# Editing a minibinder against a BsuPI domain protein

The target is an intracellular proteinase inhibitor BsuPI domain-containing protein from Nitrososphaerota.

Target sequence, possibly a single domain of the protein: MTSPKMVSLTGHELTSLHVGQQIEVESIITNHATSQKKFTYMVQVLNNKGQVEYFEGLSASILPNQSFTVSQSWTPKESGQYTVQTFVWDGLLFPTPVTKVVQTQVTIE

Starting binder sequence: MEFPGFTYLPNGKYVATIVYELRFERDGVEVIRYNFQSAAANEESEVDRKAEELIEEYRRRVREASEEEGLDIELEIEVLREVRN

Modelled complex:
Amino acid sequence: MTSPKMVSLTGHELTSLHVGQQIEVESIITNHATSQKKFTYMVQVLNNKGQVEYFEGLSASILPNQSFTVSQSWTPKESGQYTVQTFVWDGLLFPTPVTKVVQTQVTIE
Amino acid sequence: MEFPGFTYLPNGKYVATIVYELRFERDGVEVIRYNFQSAAANEESEVDRKAEELIEEYRRRVREASEEEGLDIELEIEVLREVRN
């Protein structure tokens, strides 16, 4: 799974982020297994106090050796610094982590 | 940082996953993009209401992007429902 990228809904990477803007938190997930697998893409956003502001999961089935670009839509309500974390769980919504958490810092103006 | 445990997921027994498929042409190439949202609640009717609100806002934002970028965006929406125990 690639590091999360903040993009517009048409896929343009955003150079500045603002309150009220719908931000797509985008990653690329690849199924390296020999069978079709269902993955749950998780996005968690933490404020500068470590409080969870966003936590959503999205399940998708991915064919062997196929990559899937996934995004979750987040609309921040307050300015400030945030940590965006992404990770994948094996299977539906039951937490067997497949990947390490990948994270980045973002500033909302 | 350690992973959060299983205890924090979207709140609710009923979950709707909204799949947005966007098709448009950029630089002479057809682009297909999938964007996703979810809604959850403890009552099915509340999930439906939340999902409808998200979809209407998303349609508005697609129109804005289409005008701003000069794109003819075709939007398809699919809602996938599930029940958690």

All structures and binding outcomes here are computed predictions, and none comes from an experiment.

1. Q: Is complex formation with the target favoured or disfavoured by R84V? A: Neither; predicted binding is about the same. Arg84, on the binder's fourth strand, only grazes target Leu93, whereas valine packs against it. Elsewhere, binder Phe6 and Tyr34 lose their contacts with target Pro95 and Phe68, which may offset the gain. The starting sequence remains the working design.

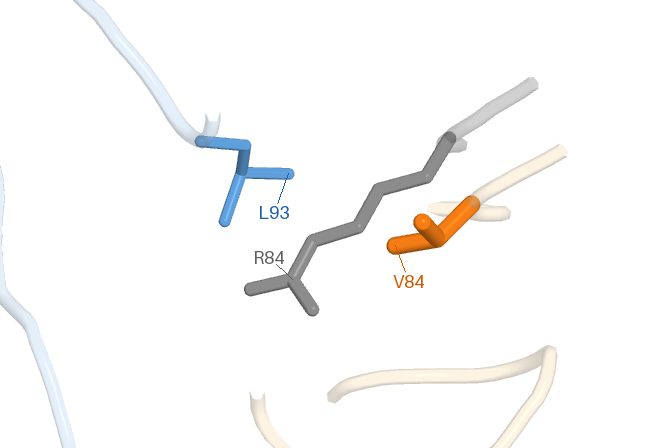
R84V beside target Leu93, with the old side chain in gray, the new one in orange and the target in blue. Each close-up shows one of several predicted models, with close polar atoms joined by dashes; the text counts only contacts that most of the models share.

2. Q: What happens to affinity when A65S is introduced into the binder? A: Predicted affinity holds steady. Ala65, in the binder's helix, rests against target Leu9, which the more polar serine hardly touches. Binder Pro4 meanwhile gains a contact with target Val101. The edit is not kept.

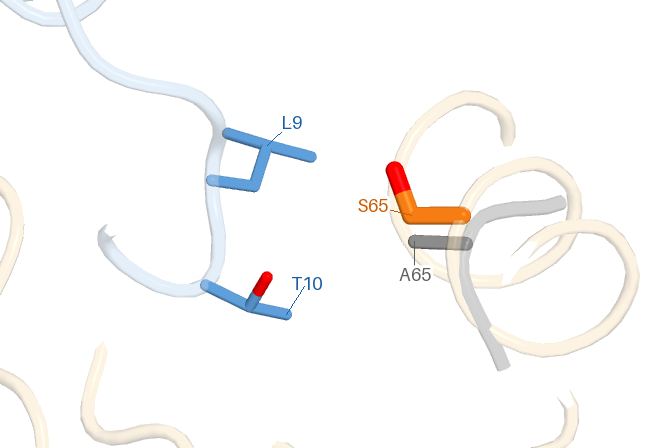
A65S with target Leu9 and Thr10.

3. Q: Is binding preserved in the R26A variant? A: Yes, it is essentially preserved in the prediction. Arg26, on the binder's second strand, packs against and hydrogen-bonds to target Thr10 and His12. Alanine makes no lasting contact, so these bonds appear dispensable, perhaps because binder Glu69 engages the same residues. With nothing gained, Arg26 stays.

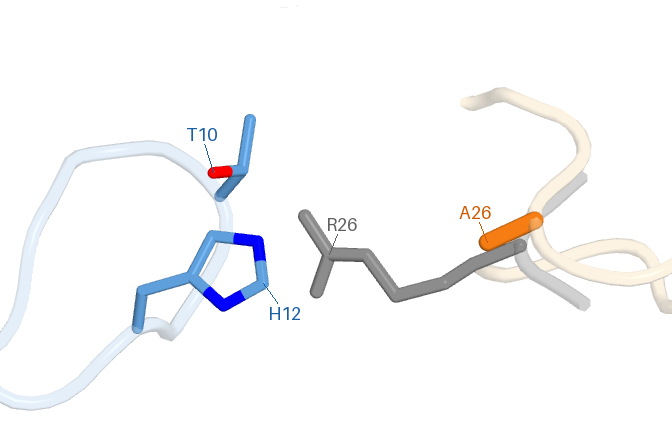
R26A with target Thr10 and His12.

4. Q: Does the N35V variant bind more poorly than the working design, as my colleague thinks? A: Yes, it is predicted to bind more weakly. Asn35, on the binder's third strand, hydrogen-bonds to target Ser71 and the backbone of target Leu9, and lies against target Glu24. Valine's branched, nonpolar side chain cannot make such bonds, a possible cause, although this candidate yields no reliable bound structure to check. The edit is dropped.

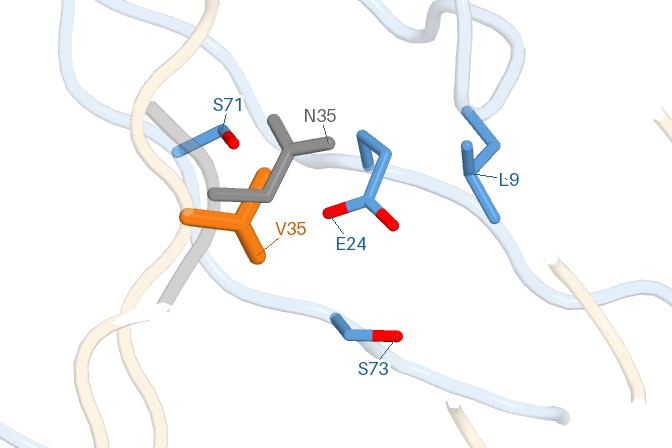
N35V with target Leu9, Glu24, Ser71 and Ser73.

5. Q: Suppose someone claims that R33H improves on the working design. Agree or disagree? A: Disagree; modelled binding is worse. Arg33, also on the binder's third strand, forms a salt bridge with target Glu26, hydrogen-bonds to the target's Leu9 backbone and touches its Thr10 and Gly11. Histidine is shorter and mostly uncharged, so it probably cannot do the same, though this candidate's placement on the target is uncertain. Arg33 stays.

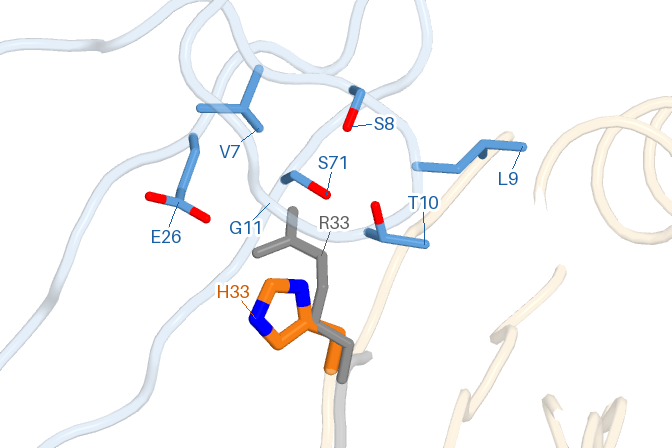
R33H with target residues including Leu9, Thr10, Gly11 and Glu26.

6. Q: Is the L9M variant better, worse or the same as the working design? A: About the same in predicted binding. The binder's own Leu9, on its first strand, contacts target Trp89, while methionine meets target Phe55 instead. One hydrophobic contact seems to stand in for another, although binder Phe6 leaves target Pro95 and binder Phe36 loses its backbone bond to target Ser71. The edit is set aside.

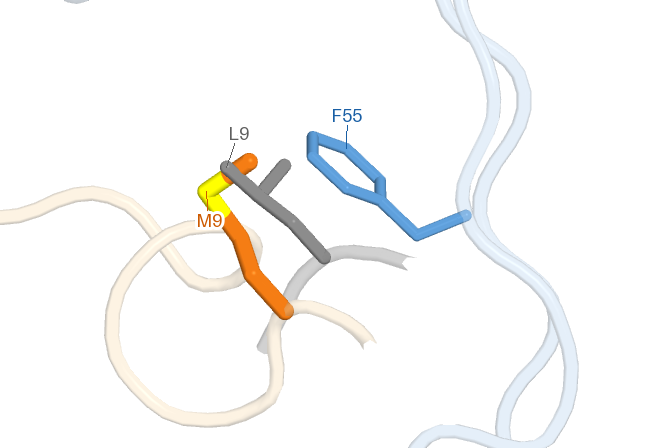
L9M near target Phe55, with the old binder overlaid on the new pose.

7. Q: Does N35S favour or disfavour complex formation? A: It strongly favours it in the prediction. Binder Ser35 gives up asparagine's bonds to target Leu9 and Ser71 and hydrogen-bonds to target Glu24. Next door, the backbone of binder Tyr34 gains a bond to target Ser71, while binder Val19 and Phe36 gain packing with target Leu58 and Glu56, respectively. Since valine fared worse here, a side chain that is both small and polar may be what lets the strand settle against the target. N35S joins the working design.

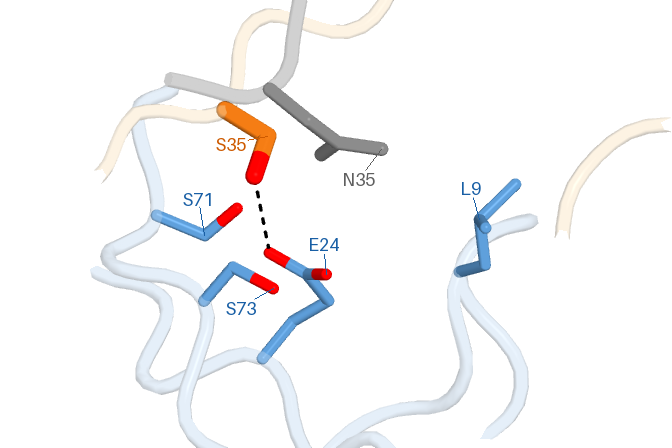
N35S with target Leu9, Glu24, Ser71 and Ser73.

8. Q: What happens to affinity when Y8E is introduced? A: Computed affinity falls. Tyr8, on the binder's first strand, packs against target Val52, but glutamate finds no stable partner. A charged carboxylate is probably a poor substitute for an aromatic ring on this hydrophobic surface. Tyr8 is retained.

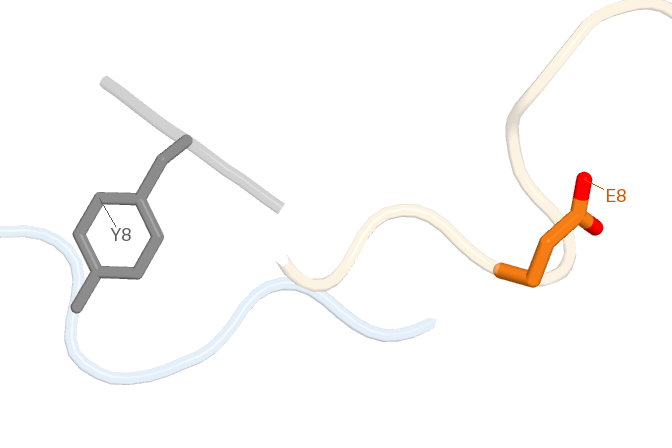
Y8E with the old binder overlaid on the new pose and no target residue near enough to draw.

9. Q: Is binding preserved with E53R? A: Yes, predicted binding is essentially unchanged. Neither side chain at this position in the binder's helix holds a contact with the target, which may explain why reversing the charge is tolerated. The pose does shift: binder Phe3 reaches target Ala60 and Phe68, binder Phe6 reaches target Leu92, and binder Tyr8 leaves target Val52. The edit is not carried forward.

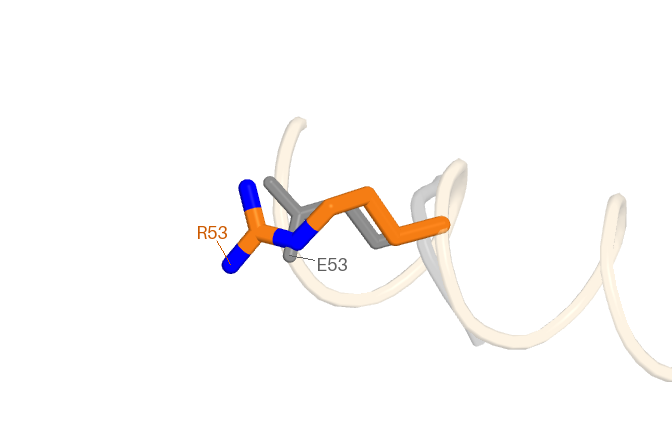
E53R, with no target residue near enough to draw.

10. Q: My colleague expects F36M to weaken binding. What is your opinion? A: The prediction agrees, and the loss is large. Phe36, on the binder's third strand, nestles among target Tyr41, Glu56, Gly57, Leu58, Val70, Ser71 and Gln72, and its backbone pairs with target Ser71 and Ser73. Methionine keeps only the packing with Glu56, Leu58 and Gln72 and the bond to Ser73. A flexible chain apparently cannot fill this site as a flat ring does. Phe36 stays.

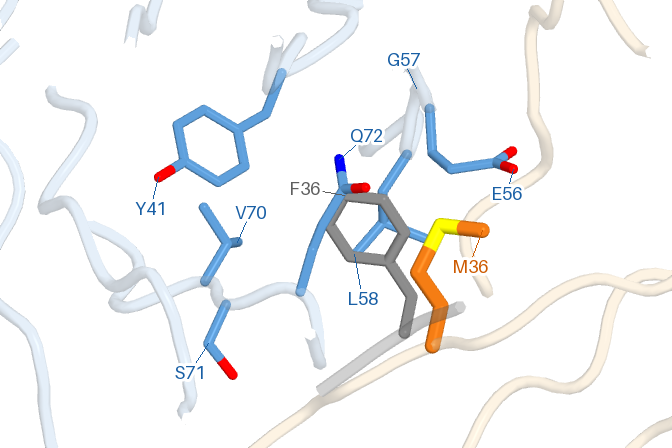
F36M with target Tyr41, Glu56, Gly57, Leu58, Val70, Ser71 and Gln72.

11. Q: The claim is that P10F makes a better binder. Agree or disagree? A: Disagree; modelled binding is about equal. Pro10, in a binder loop, just brushes target Phe55 and Glu56. Phenylalanine finds no steady contact, though binder Leu9 gains one with target Tyr54. Extra hydrophobic bulk seems to offer little without a surface to rest on, and the edit is left out.

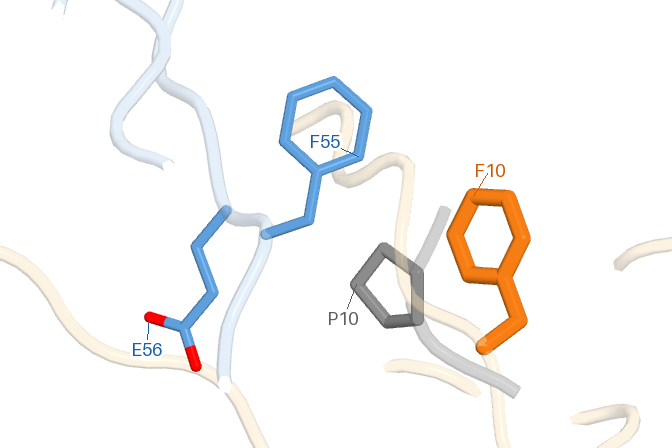
P10F with target Phe55 and Glu56.

12. Q: Is the M1N variant better, worse or the same for binding the target? A: Much the same, by prediction. The binder's Met1 lies against target Pro97, whereas asparagine only skims target Thr99. Binder Tyr8 also regains contact with target Phe55. Methionine's packing appears dispensable in this pose, but the working design is unchanged.

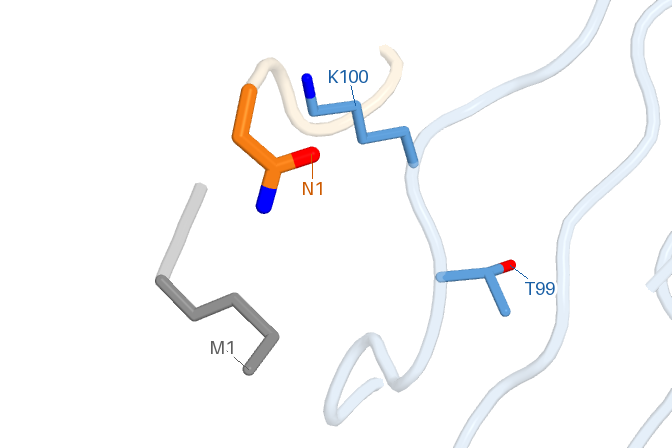
M1N near target Thr99 and Lys100, with the old binder overlaid on the new pose.

13. Q: Is complex formation favoured or disfavoured by Y58D? A: Disfavoured, according to the model. Tyr58, in the binder's helix, packs against target Leu9 and Gln22. Aspartate hydrogen-bonds to Gln22 but loses that packing, and other losses include the bond from binder Arg61 to the backbone of target Gly20. The new polar contact seems not to make up for the ring, so Tyr58 stays.

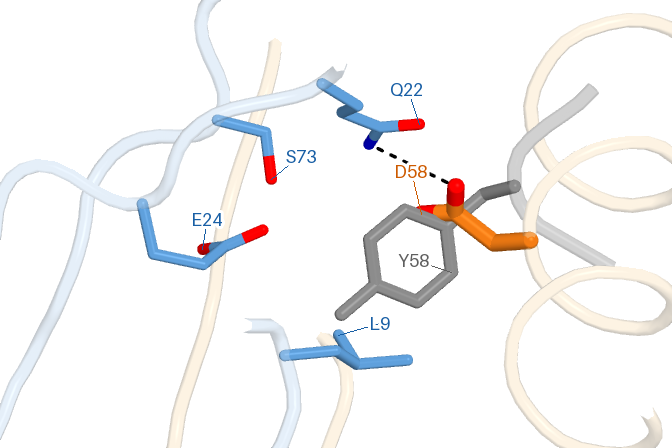
Y58D with target Leu9, Gln22, Glu24 and Ser73.

14. Q: What does F36L do to affinity? A: Predicted affinity falls sharply. Of binder Phe36's broad set of contacts, leucine retains only the packing with target Glu56 and the backbone bond to target Ser73. Together with the methionine result, this suggests that hydrophobicity alone is not enough and that the ring's size and shape matter. The edit is discarded.

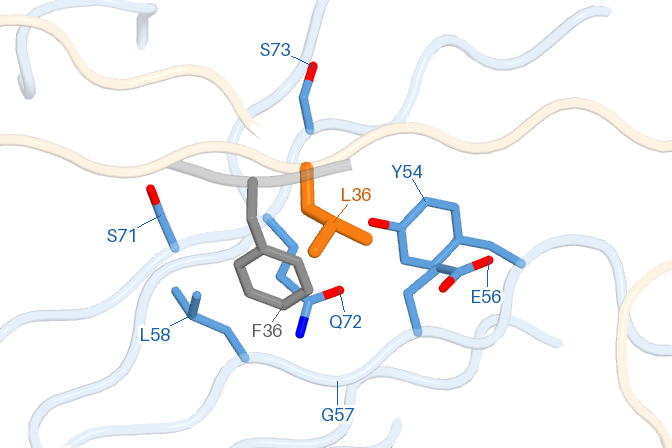
F36L with target residues including Glu56, Leu58, Ser71 and Ser73.

15. Q: Is binding preserved in the M1E variant? A: No, it is predicted to be greatly reduced. Binder Met1 touches target Pro97, but with glutamate there is no trustworthy model of the complex, so contacts cannot explain the drop. Because asparagine is tolerated here, the negative charge is a likelier cause than the loss of methionine. Met1 remains.

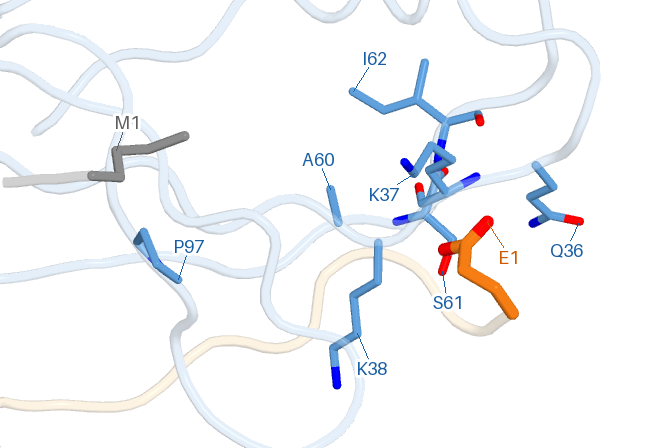
M1E overlaid on the earlier design's pose, with target residues including Lys37, Lys38, Ala60 and Pro97.

16. Q: Is it true, as my colleague thinks, that the F6I variant binds more poorly? A: No, computed binding is comparable. Phe6, on the binder's first strand, makes only glancing contact with target Gln44 and Phe55, and isoleucine touches target Leu92 just as lightly. There seems to be little to lose here, although binder Tyr8 does part from target Val52. The edit is not adopted.

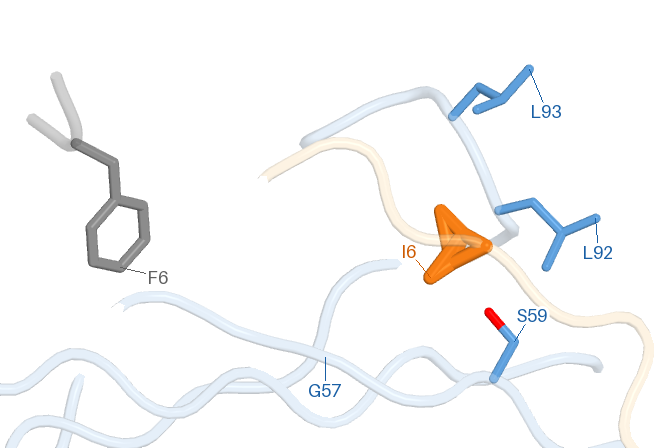
F6I with target Gly57, Ser59, Leu92 and Leu93, the old binder overlaid on the new pose.

17. Q: Someone claims that F36Y beats the working design. Agree or disagree? A: Disagree; it is predicted to bind worse. Binder Tyr36 keeps phenylalanine's packing and backbone pairing and adds a hydrogen bond to the backbone of target Tyr41. Keeping the ring may be why the loss is smaller than with methionine or leucine. The contacts do not clearly explain the loss itself, though burying a hydroxyl can cost more than its bond repays. Phe36 is kept.

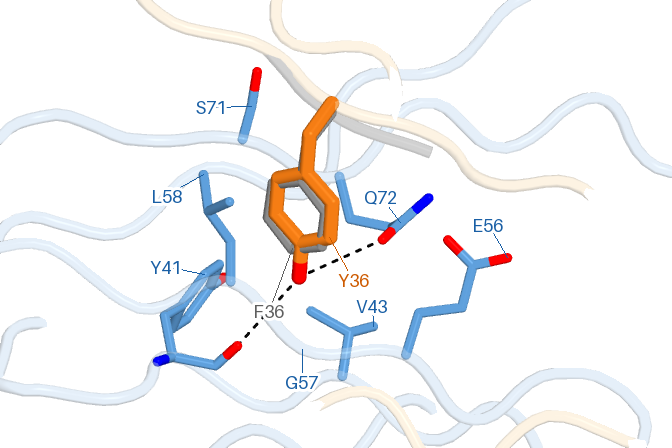
F36Y with target residues including Tyr41, Val43, Glu56 and Leu58.

18. Q: Is the P4S variant better, worse or the same as the working design? A: Far better in predicted binding. Pro4, on the binder's first strand, packs against target Phe87 and Val101, whereas serine pairs backbone to backbone with target Ser59. Binder Met1 gains contacts with target Ala60 and Phe68, and binder Phe3 with target Leu58, while binder Tyr8 and Leu9 give up packing with target Val52 and Phe55. Proline has a constrained backbone and no amide hydrogen, so removing it plausibly frees the strand to pair with the target. P4S joins the working design.

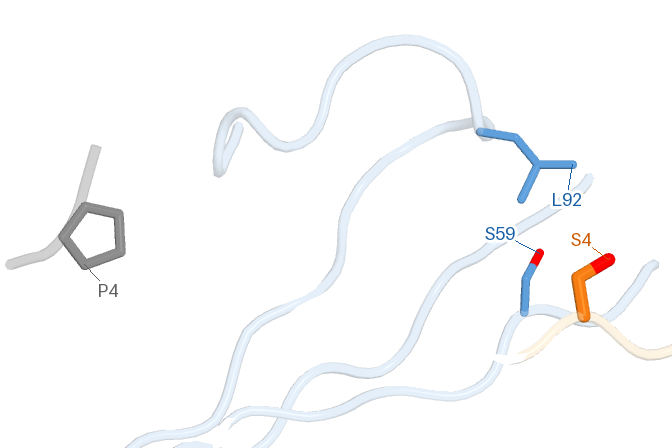
P4S with target Ser59 and Leu92, the old binder overlaid on the new pose.

The best design overall is N35S/P4S, which is predicted to bind far better than the start and has a confidently modelled interface.

Final sequence: MEFSGFTYLPNGKYVATIVYELRFERDGVEVIRYSFQSAAANEESEVDRKAEELIEEYRRRVREASEEEGLDIELEIEVLREVRN

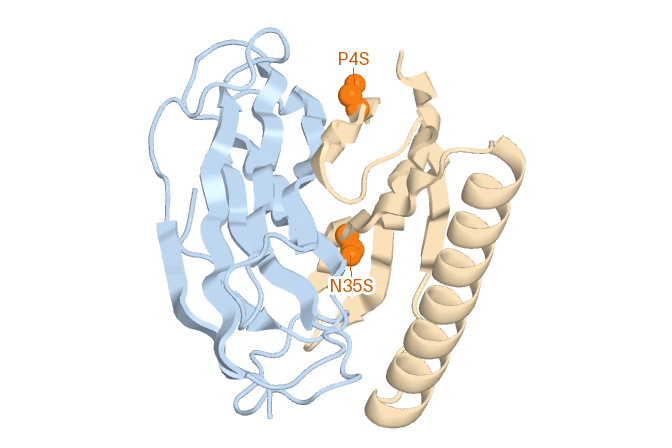
The final complex, with the target in pale blue, the binder in pale orange and the N35S/P4S side chains as orange spheres.

The predictions favour a binder that pairs its strands with the target's. The binder's third strand runs along target Thr69 to Ser73, and its first strand bonds through the backbones of Ser4, Phe6, Tyr8 and Leu9 to target Ser59, Gly57 and Phe55. Binder position 4 appears to need a backbone free to pair, which argues against proline.

On the binder's third strand, the predictions favour arginine at 33 to reach target Glu26, a small polar serine at 35 to bond with target Glu24, and phenylalanine at 36 to fill the site between target Tyr41, Leu58 and Val70. They disfavour histidine at 33, valine at 35, and tyrosine or especially the non-aromatic methionine and leucine at 36.

Elsewhere in the binder, they favour keeping the tyrosines at 8 and 58, and avoiding acidic side chains there and at position 1. The edits tried at 6, 9, 10, 26, 53, 65 and 84 make little predicted difference, but all precede P4S, so tolerance in and near the first strand may not carry over to its final arrangement.